# Side-chain swaps in a minibinder against a BolA-like protein

The target is a bacterial BolA-like protein.

Target sequence: MSLYSEIIDSLNKSIDPENIFLENESAMHNVPPDSETHFKLVIVADDFIGMSKLNRHKVIYKTLSEIMKKIHALSIQAFTKDEYKSNPIILNSPDCSKKHP

Starting minibinder: GPPRLKRLTLYLYDSDDDLDPENADGTLTARFDPATGLATAVLDADGDAVPMTRPLTEADVFYIARGWRREFPVVERREYLQ

Predicted complex (target, then binder):
């Protein structure tokens, strides 16, 4: 199972998100082709209501603690549903599944 | 070459009202091992610390920092090896 799939599965089990957008950004770095080392995550979940943005990042790092042993870095944007609706530029980002196998 | 980092501290804020490091809402502290050039890093928010379990290169730490500057006000403190 790819690290991409493991990240999605772990977040779905723990946070119950409305949306997940995950992009493998490893190609922007000096790593072998097809590496899974750098990811950008945008996650939308009402579990984040009442949490500071810093605490949302902390929860995500804790949820992904085993995967963080295998990847180099994770960039996170974490929104509530209402916050995500207020920021339409993020909706124009490519779906992580556009070039999936 | 360029000077090598000993420690990088990012002071993280939920707002830009008070950017005194003593009043930061959280910190990311990366401590670099001079023998390997790799860092161990800890994110501390609300008094609950979350260690990064994988050692990070200097480039990885700055990748994380760049992402956070888009999300939060950040004050950076660098300490270099002699």
């Amino acid at each position: 199972m790819s690290l991409y799939s493991e990240i999605i599965d772990s977040l779905n089990k723990s946070i119950d998100p409305e949306n997940i957008f995950l992009e493998n950004e490893s190609a922007m770095h000096n790593v072998p082709p097809d590496s899974e080392t750098h990811f950008k995550l945008v996650i939308v979940a009402d579990d984040f209501i009442g949490m500071s943005k810093l605490n949302r990042h902390k929860v995500i790092y804790k949820t992904l603690s085993e995967i963080m042993k295998k990847i180099h870095a994770l960039s996170i944007q974490a929104f509530t549903k209402d916050e995500y609706k207020s920021n339409p530029i993020i909706l124009n980002s490519p779906d992580c599944s556009k070039k999936h196998p | 070459g360029p000077p090598r980092l000993k420690r990088l501290t990012l002071y993280l804020y939920d707002s830009d009202d008070d950017l005194d490091p003593e009043n930061a809402d959280g910190t990311l502290t990366a401590r670099f091992d001079p023998a390997t050039g790799l860092a161990t890093a800890v994110l501390d928010a609300d008094g609950d610390a979350v260690p990064m379990t994988r050692p990070l290169t200097e480039a990885d730490v700055f990748y994380i920092a760049r992402g956070w500057r888009r999300e939060f006000p950040v004050v950076e403190r660098r300490e270099y090896l002699q």

All structures and binding effects here are computed rather than measured, so they may be mistaken.

## Leu56→Arg/Tyr63→Ile/Trp68→Val

Set against the starting design, the Leu56→Arg/Tyr63→Ile/Trp68→Val variant is predicted to be the inferior binder. Originally, the binder's loop residue Leu56 rests on target His72. On its helix, Tyr63 hydrogen-bonds to target Glu25 and lies against His29, His38, Ala73 and Ser75, while Trp68 covers target His57 and Tyr61. The variant cannot be placed reliably on the target, so there are no new contacts to read, and no single swap can be blamed.

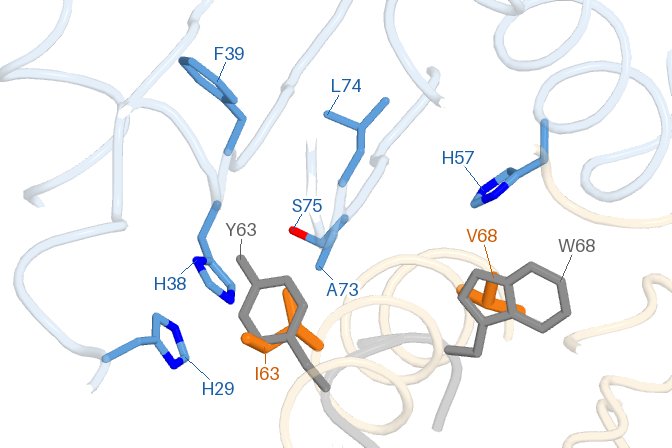
Tyr63→Ile and Trp68→Val near target His29, His38, His57 and Ala73, with old side chains gray, new ones orange and target residues blue. Throughout, dashed lines are the polar contacts of just the one model drawn; a bond that most other predictions lack is treated as absent in the text.

## Asp14→Glu

As far as predicted binding goes, Asp14→Glu is beneficial. In this binder loop, aspartate simply leans on target Ser52. Glutamate hydrogen-bonds to that serine, touches Lys53 and bonds to the target backbone at Lys53 and Leu54. The extra methylene probably gives the carboxylate the reach it needs. This variant becomes the best design so far.

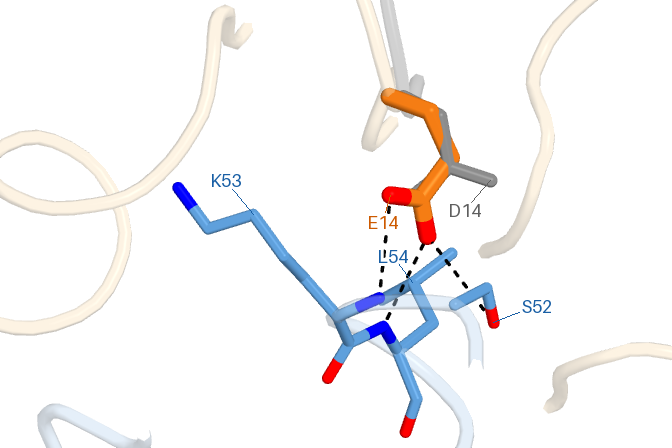
Asp14→Glu beside target Ser52, Lys53 and Leu54.

## Asp25→Tyr

With Asp25→Tyr, the binder is predicted to hold the target less tightly. Asp25, on the binder's second strand, only grazes target Leu54, whereas tyrosine settles against it. However, binder Glu14 loses its hydrogen bonds to target Ser52 and the Lys53 backbone, which may outweigh the gains here and along the binder's helix. Asp25 stays.

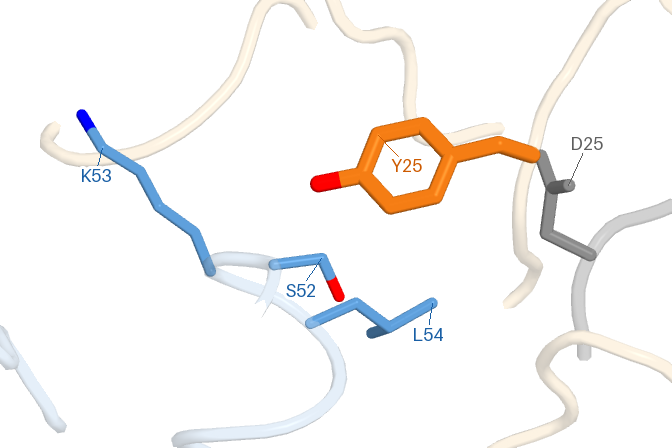
Asp25→Tyr with target Ser52, Lys53 and Leu54.

## Glu14→Arg/Met52→Val/Glu71→Asp

In the Glu14→Arg/Met52→Val/Glu71→Asp variant, modelled binding is weaker than in the best design so far. Arg14 gives up the glutamate's hydrogen bonds, and Val52, in another loop, loses the methionine's contact with target Tyr61. On the helix, Asp71 trades a salt bridge to target Lys53 and a hydrogen bond to Gln77 for bonds to His57 and the Ala78 backbone. Any of these swaps could contribute, and none is kept.

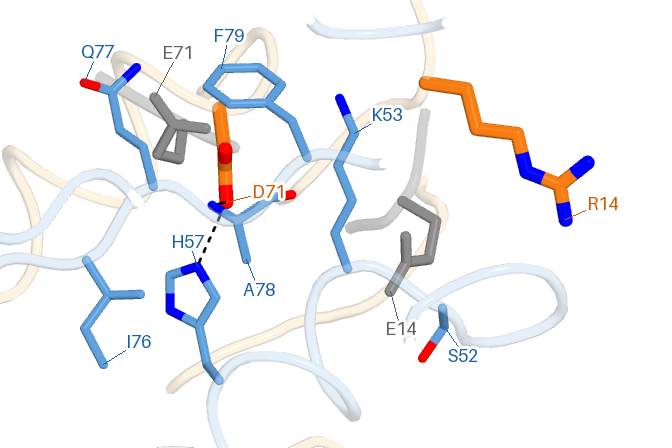
Glu71→Asp and Glu14→Arg around target Ser52, Lys53, His57, Gln77 and Ala78.

## Tyr63→Met

On making Tyr63→Met, predicted binding goes down. Methionine still lies against target His29, His38 and Ala73, but the hydrogen bond to Glu25 is gone. A flexible chain may also fill this site less well than a flat ring, and this variant alone cannot separate the two explanations.

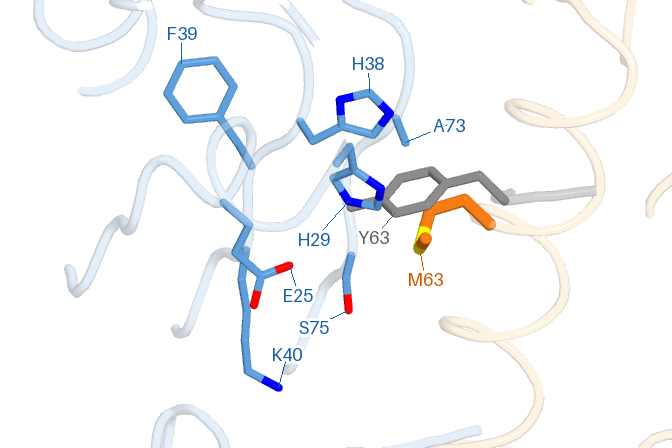
Tyr63→Met among target Glu25, His29, His38 and Ala73.

## Glu14→His

Compared with the best design so far, the Glu14→His variant has inferior computed binding. Histidine finds no lasting partner where glutamate held target Ser52, Lys53 and Leu54. The whole binder shifts, bringing its Asp44 and Asp46 into salt bridges with target Lys58 while its Leu43 leaves target Tyr61. This suggests that Glu14, which is retained, helps set the binder's position.

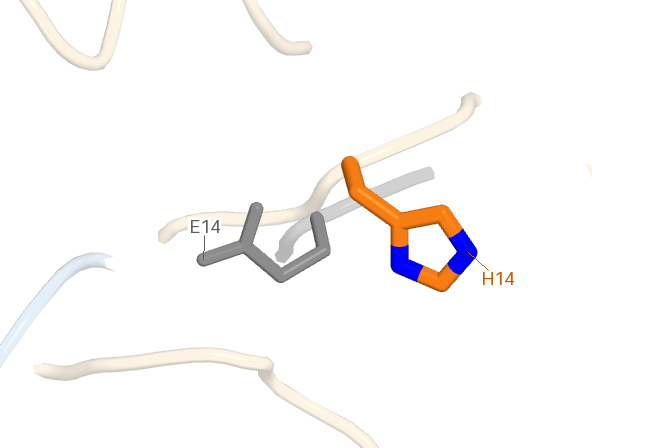
Glu14→His, with the old binder overlaid on the new pose and no target residue near enough to draw.

## Ala45→Val/Ala59→Asp/Trp68→Met

For predicted binding, Ala45→Val/Ala59→Asp/Trp68→Met is highly beneficial. On the binder's third strand, Val45 keeps alanine's contact with target Leu54 and presses against Lys58, where alanine made a backbone hydrogen bond. On the helix, Asp59 touches and hydrogen-bonds to target His29, whereas Ala59 had no steady partner. Met68 retains target His57 but gives up tryptophan's contacts with Leu54 and Tyr61.

Fuller packing and the new polar contact are plausible contributors, but the credit cannot be divided. All three swaps are carried forward.

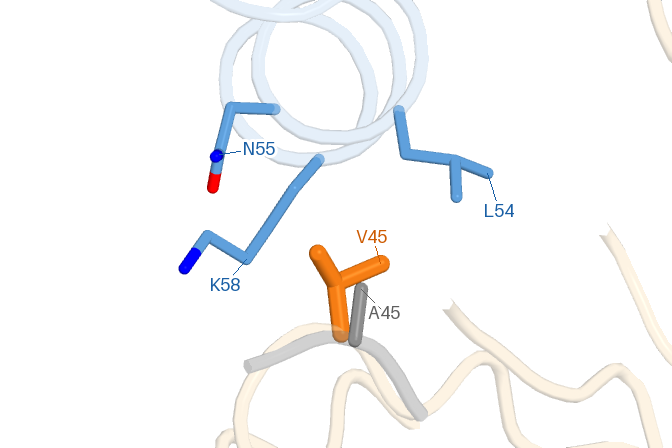
Ala45→Val against target Leu54, Asn55 and Lys58.

## Tyr63→Leu

With Tyr63→Leu, the binder is expected to bind far less tightly. In the best design so far, the tyrosine spans target Glu25, His29, His38, Ala73 and Ser75, with hydrogen bonds to Glu25 and the Phe39 backbone. Leucine reaches only His29, and binder Asp59 loses its hydrogen bond to that histidine. Hydrophobic character alone seems insufficient here.

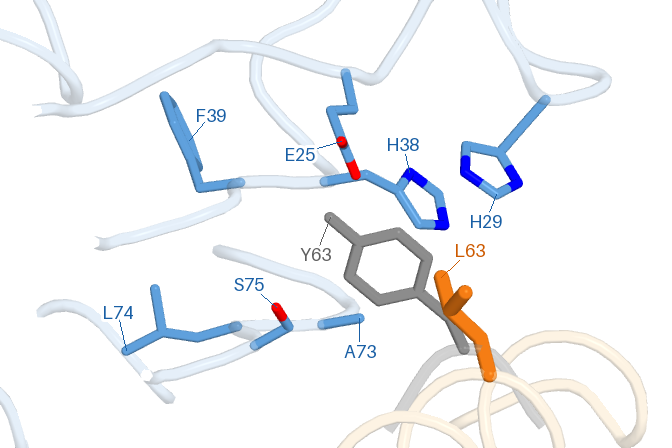
Tyr63→Leu with target Glu25, His29, His38, Phe39 and Ser75.

## Ile64→Lys

In the Ile64→Lys variant, the predicted hold on the target is weaker than in the best design so far. This helix position exchanges a nonpolar contact with target Ala73 for hydrogen bonds to Tyr61 and the Leu74 backbone. Next door, binder Tyr63 loses target Ser75 and its bond to the Phe39 backbone. The new bonds may not repay that disturbance and the cost of drawing a charge out of water.

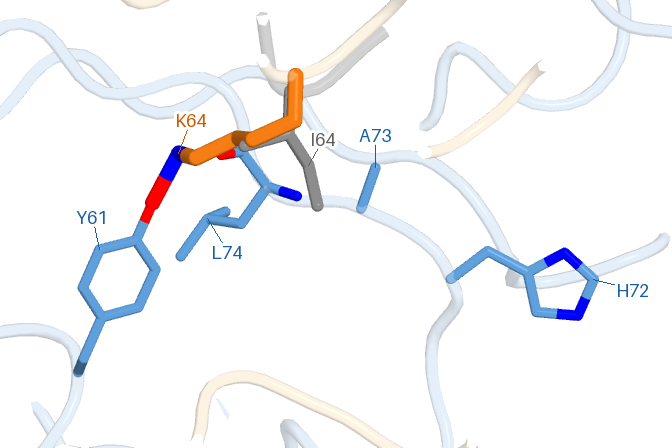
Ile64→Lys near target Tyr61, His72, Ala73 and Leu74.

## Asp60→His

After Asp60→His, computed binding drops. From the binder's helix, aspartate hydrogen-bonds to both His38 and His72 of the target. Histidine keeps the interactions with His72 but loses His38, so the carboxylate's ability to bridge the two rings is probably what matters.

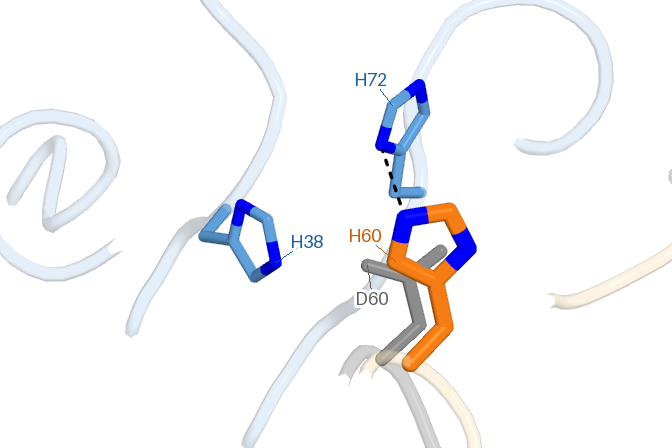
Asp60→His beside target His38 and His72.

## Tyr63→Lys

Set against the best design so far, the Tyr63→Lys variant is far inferior in predicted binding. Lysine touches and hydrogen-bonds to target His29 but abandons the rest of the tyrosine's site. Binder Asp59 also loses its bond to target His29, and binder Glu71 its salt bridge to target Lys53. A slender charged chain seems a poor substitute for a broad ring.

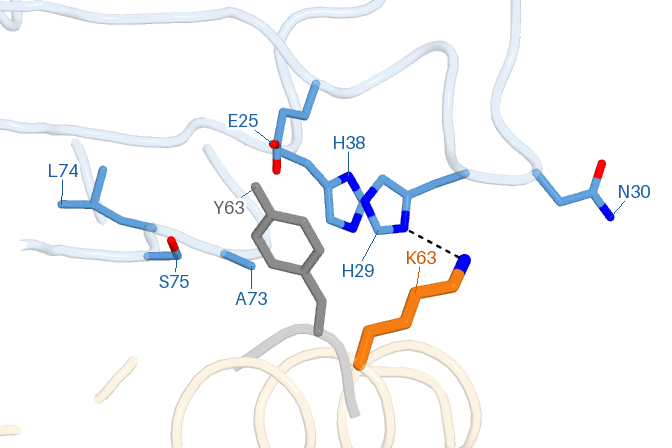
Tyr63→Lys among target Glu25, His29, His38 and Ala73.

## Asp59→Thr

As far as modelled binding goes, Asp59→Thr is detrimental. Aspartate rests against target His29 and hydrogen-bonds to it, while threonine hardly reaches it. Because this swap comes alone, it supports a role for Asp59, though it cannot say how much of the earlier three-swap gain that residue supplies.

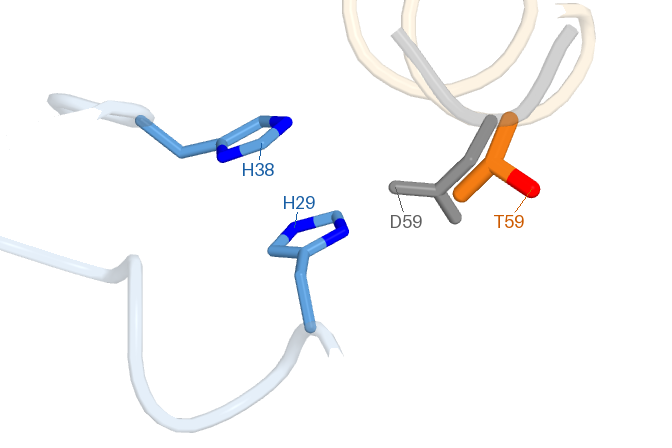
Asp59→Thr near target His29 and His38.

## Thr53→Pro

With Thr53→Pro, the binder is predicted to grip the target more tightly. Threonine in this binder loop only brushes target Met68 and Lys69, whereas proline sits against both. Its ring offers nonpolar surface and may also stiffen the loop.

Contacts adjust elsewhere too: binder Tyr63 gains a hydrogen bond to the target's Lys40 backbone, while binder Glu14 loses the one to target Ser52. Pro53 joins the best design so far.

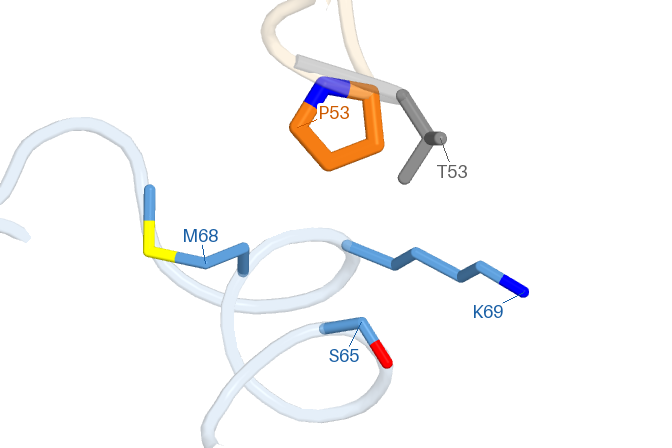
Thr53→Pro beside target Ser65, Met68 and Lys69.

## Asp25→Ser

In the Asp25→Ser variant, computed binding is about as strong as in the best design so far. Both side chains merely skim target Leu54, so the charge at this edge position seems to matter little. The design keeps Asp25.

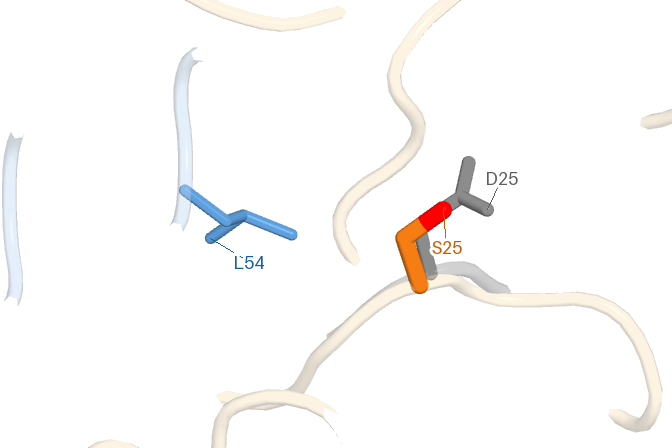
Asp25→Ser near target Leu54.

## Tyr63→Phe

On making Tyr63→Phe, predicted binding stays roughly level. Phenylalanine loses the hydrogen bonds to target Glu25 and the backbone of Phe39 and Lys40, yet preserves the packing against Glu25, His29, His38, Phe39 and Ala73 through Ser75. The ring therefore appears to do most of the work, and methionine's earlier deficit more likely reflects shape than a missing hydroxyl. Tyr63 stays.

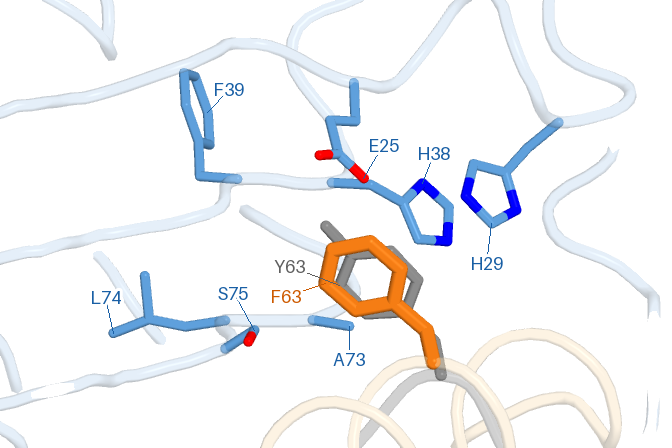
Tyr63→Phe among target Glu25, His29, His38, Phe39 and Ala73 through Ser75.

## Tyr63→Arg

Next to the best design so far, the Tyr63→Arg variant shows greatly inferior modelled binding. Arginine hydrogen-bonds to target His38 but covers only that residue and Ala73, and binder Asp59 parts from target His29. As with lysine, a new hydrogen bond apparently cannot make up for the lost aromatic packing.

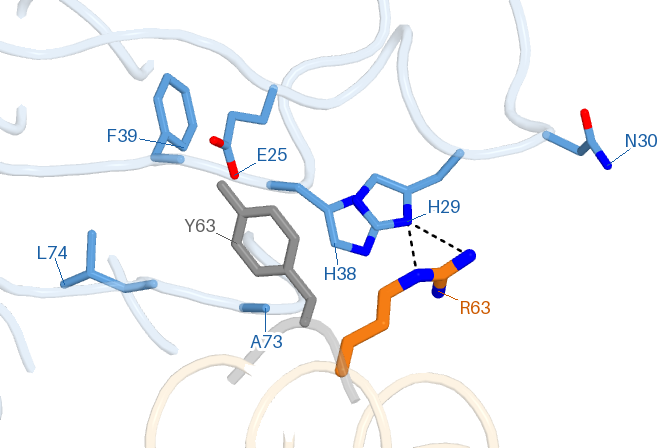
Tyr63→Arg with target Glu25, His29, His38 and Ala73.

## Tyr63→Trp

In terms of predicted binding, Tyr63→Trp is detrimental. Tryptophan lies against the same target residues as tyrosine and still bonds to Glu25. It lacks the backbone hydrogen bonds, but so does phenylalanine, at no evident cost. The likelier trouble is bulk nudging the binder aside, since its Asp59 loses target His29 and its Val50 loses target Tyr61. The swap is not kept.

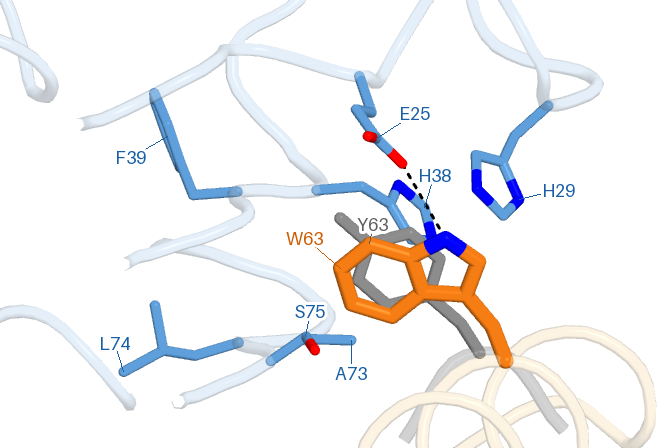
Tyr63→Trp among target Glu25, His29, His38, Phe39 and Ser75.

## The design with Asp14→Glu/Ala45→Val/Thr53→Pro/Ala59→Asp/Trp68→Met

The best design overall carries these five swaps. It is predicted to bind far better than the starting design, and its interface is modelled with confidence.

Final sequence: GPPRLKRLTLYLYESDDDLDPENADGTLTARFDPATGLATAVLDVDGDAVPMPRPLTEDDVFYIARGMRREFPVVERREYLQ

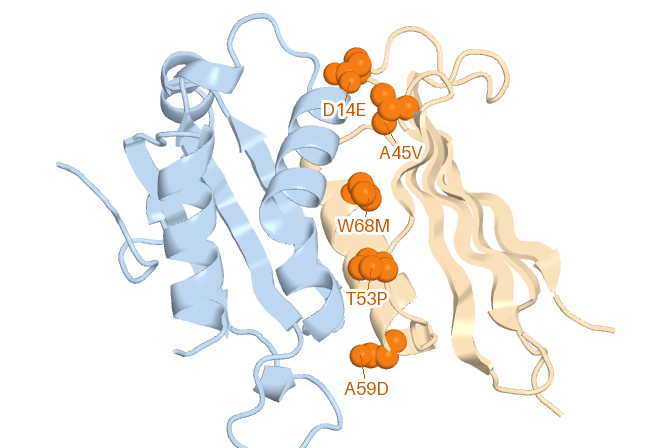
The whole final complex, with the target pale blue, the binder pale orange and the side chains that differ from the start as orange spheres.

## What this target wants from a binder

The predictions favor tyrosine or phenylalanine at binder position 63, lying against target His29, His38 and the strand from Ala73 to Ser75. On the same helix they favor aspartates at 59 and 60, facing the target's histidines, and isoleucine over lysine at 64.

Elsewhere they favor glutamate at binder position 14, long enough to reach the target backbone at Lys53 and Leu54, and proline at 53 against target Met68 and Lys69. The target helix bearing Leu54 and Tyr61 is met by the binder's nonpolar Leu12, Leu43, Val45, Val50, Met52 and Phe72, while binder Asp48 and Glu71 pair with its lysines. None of that helix's partners is tested alone, and binder Val45 and Met68 are supported only as part of a combination.

On the binder, the predictions argue most strongly against leucine, lysine or arginine at 63, and also against methionine or tryptophan there, histidine at 14 or 60, threonine at 59 and tyrosine at 25. Several of these add a contact while loosening others, so the side chains to favor are those that fit their own patch and leave Glu14, Asp59 and the ring at 63 seated.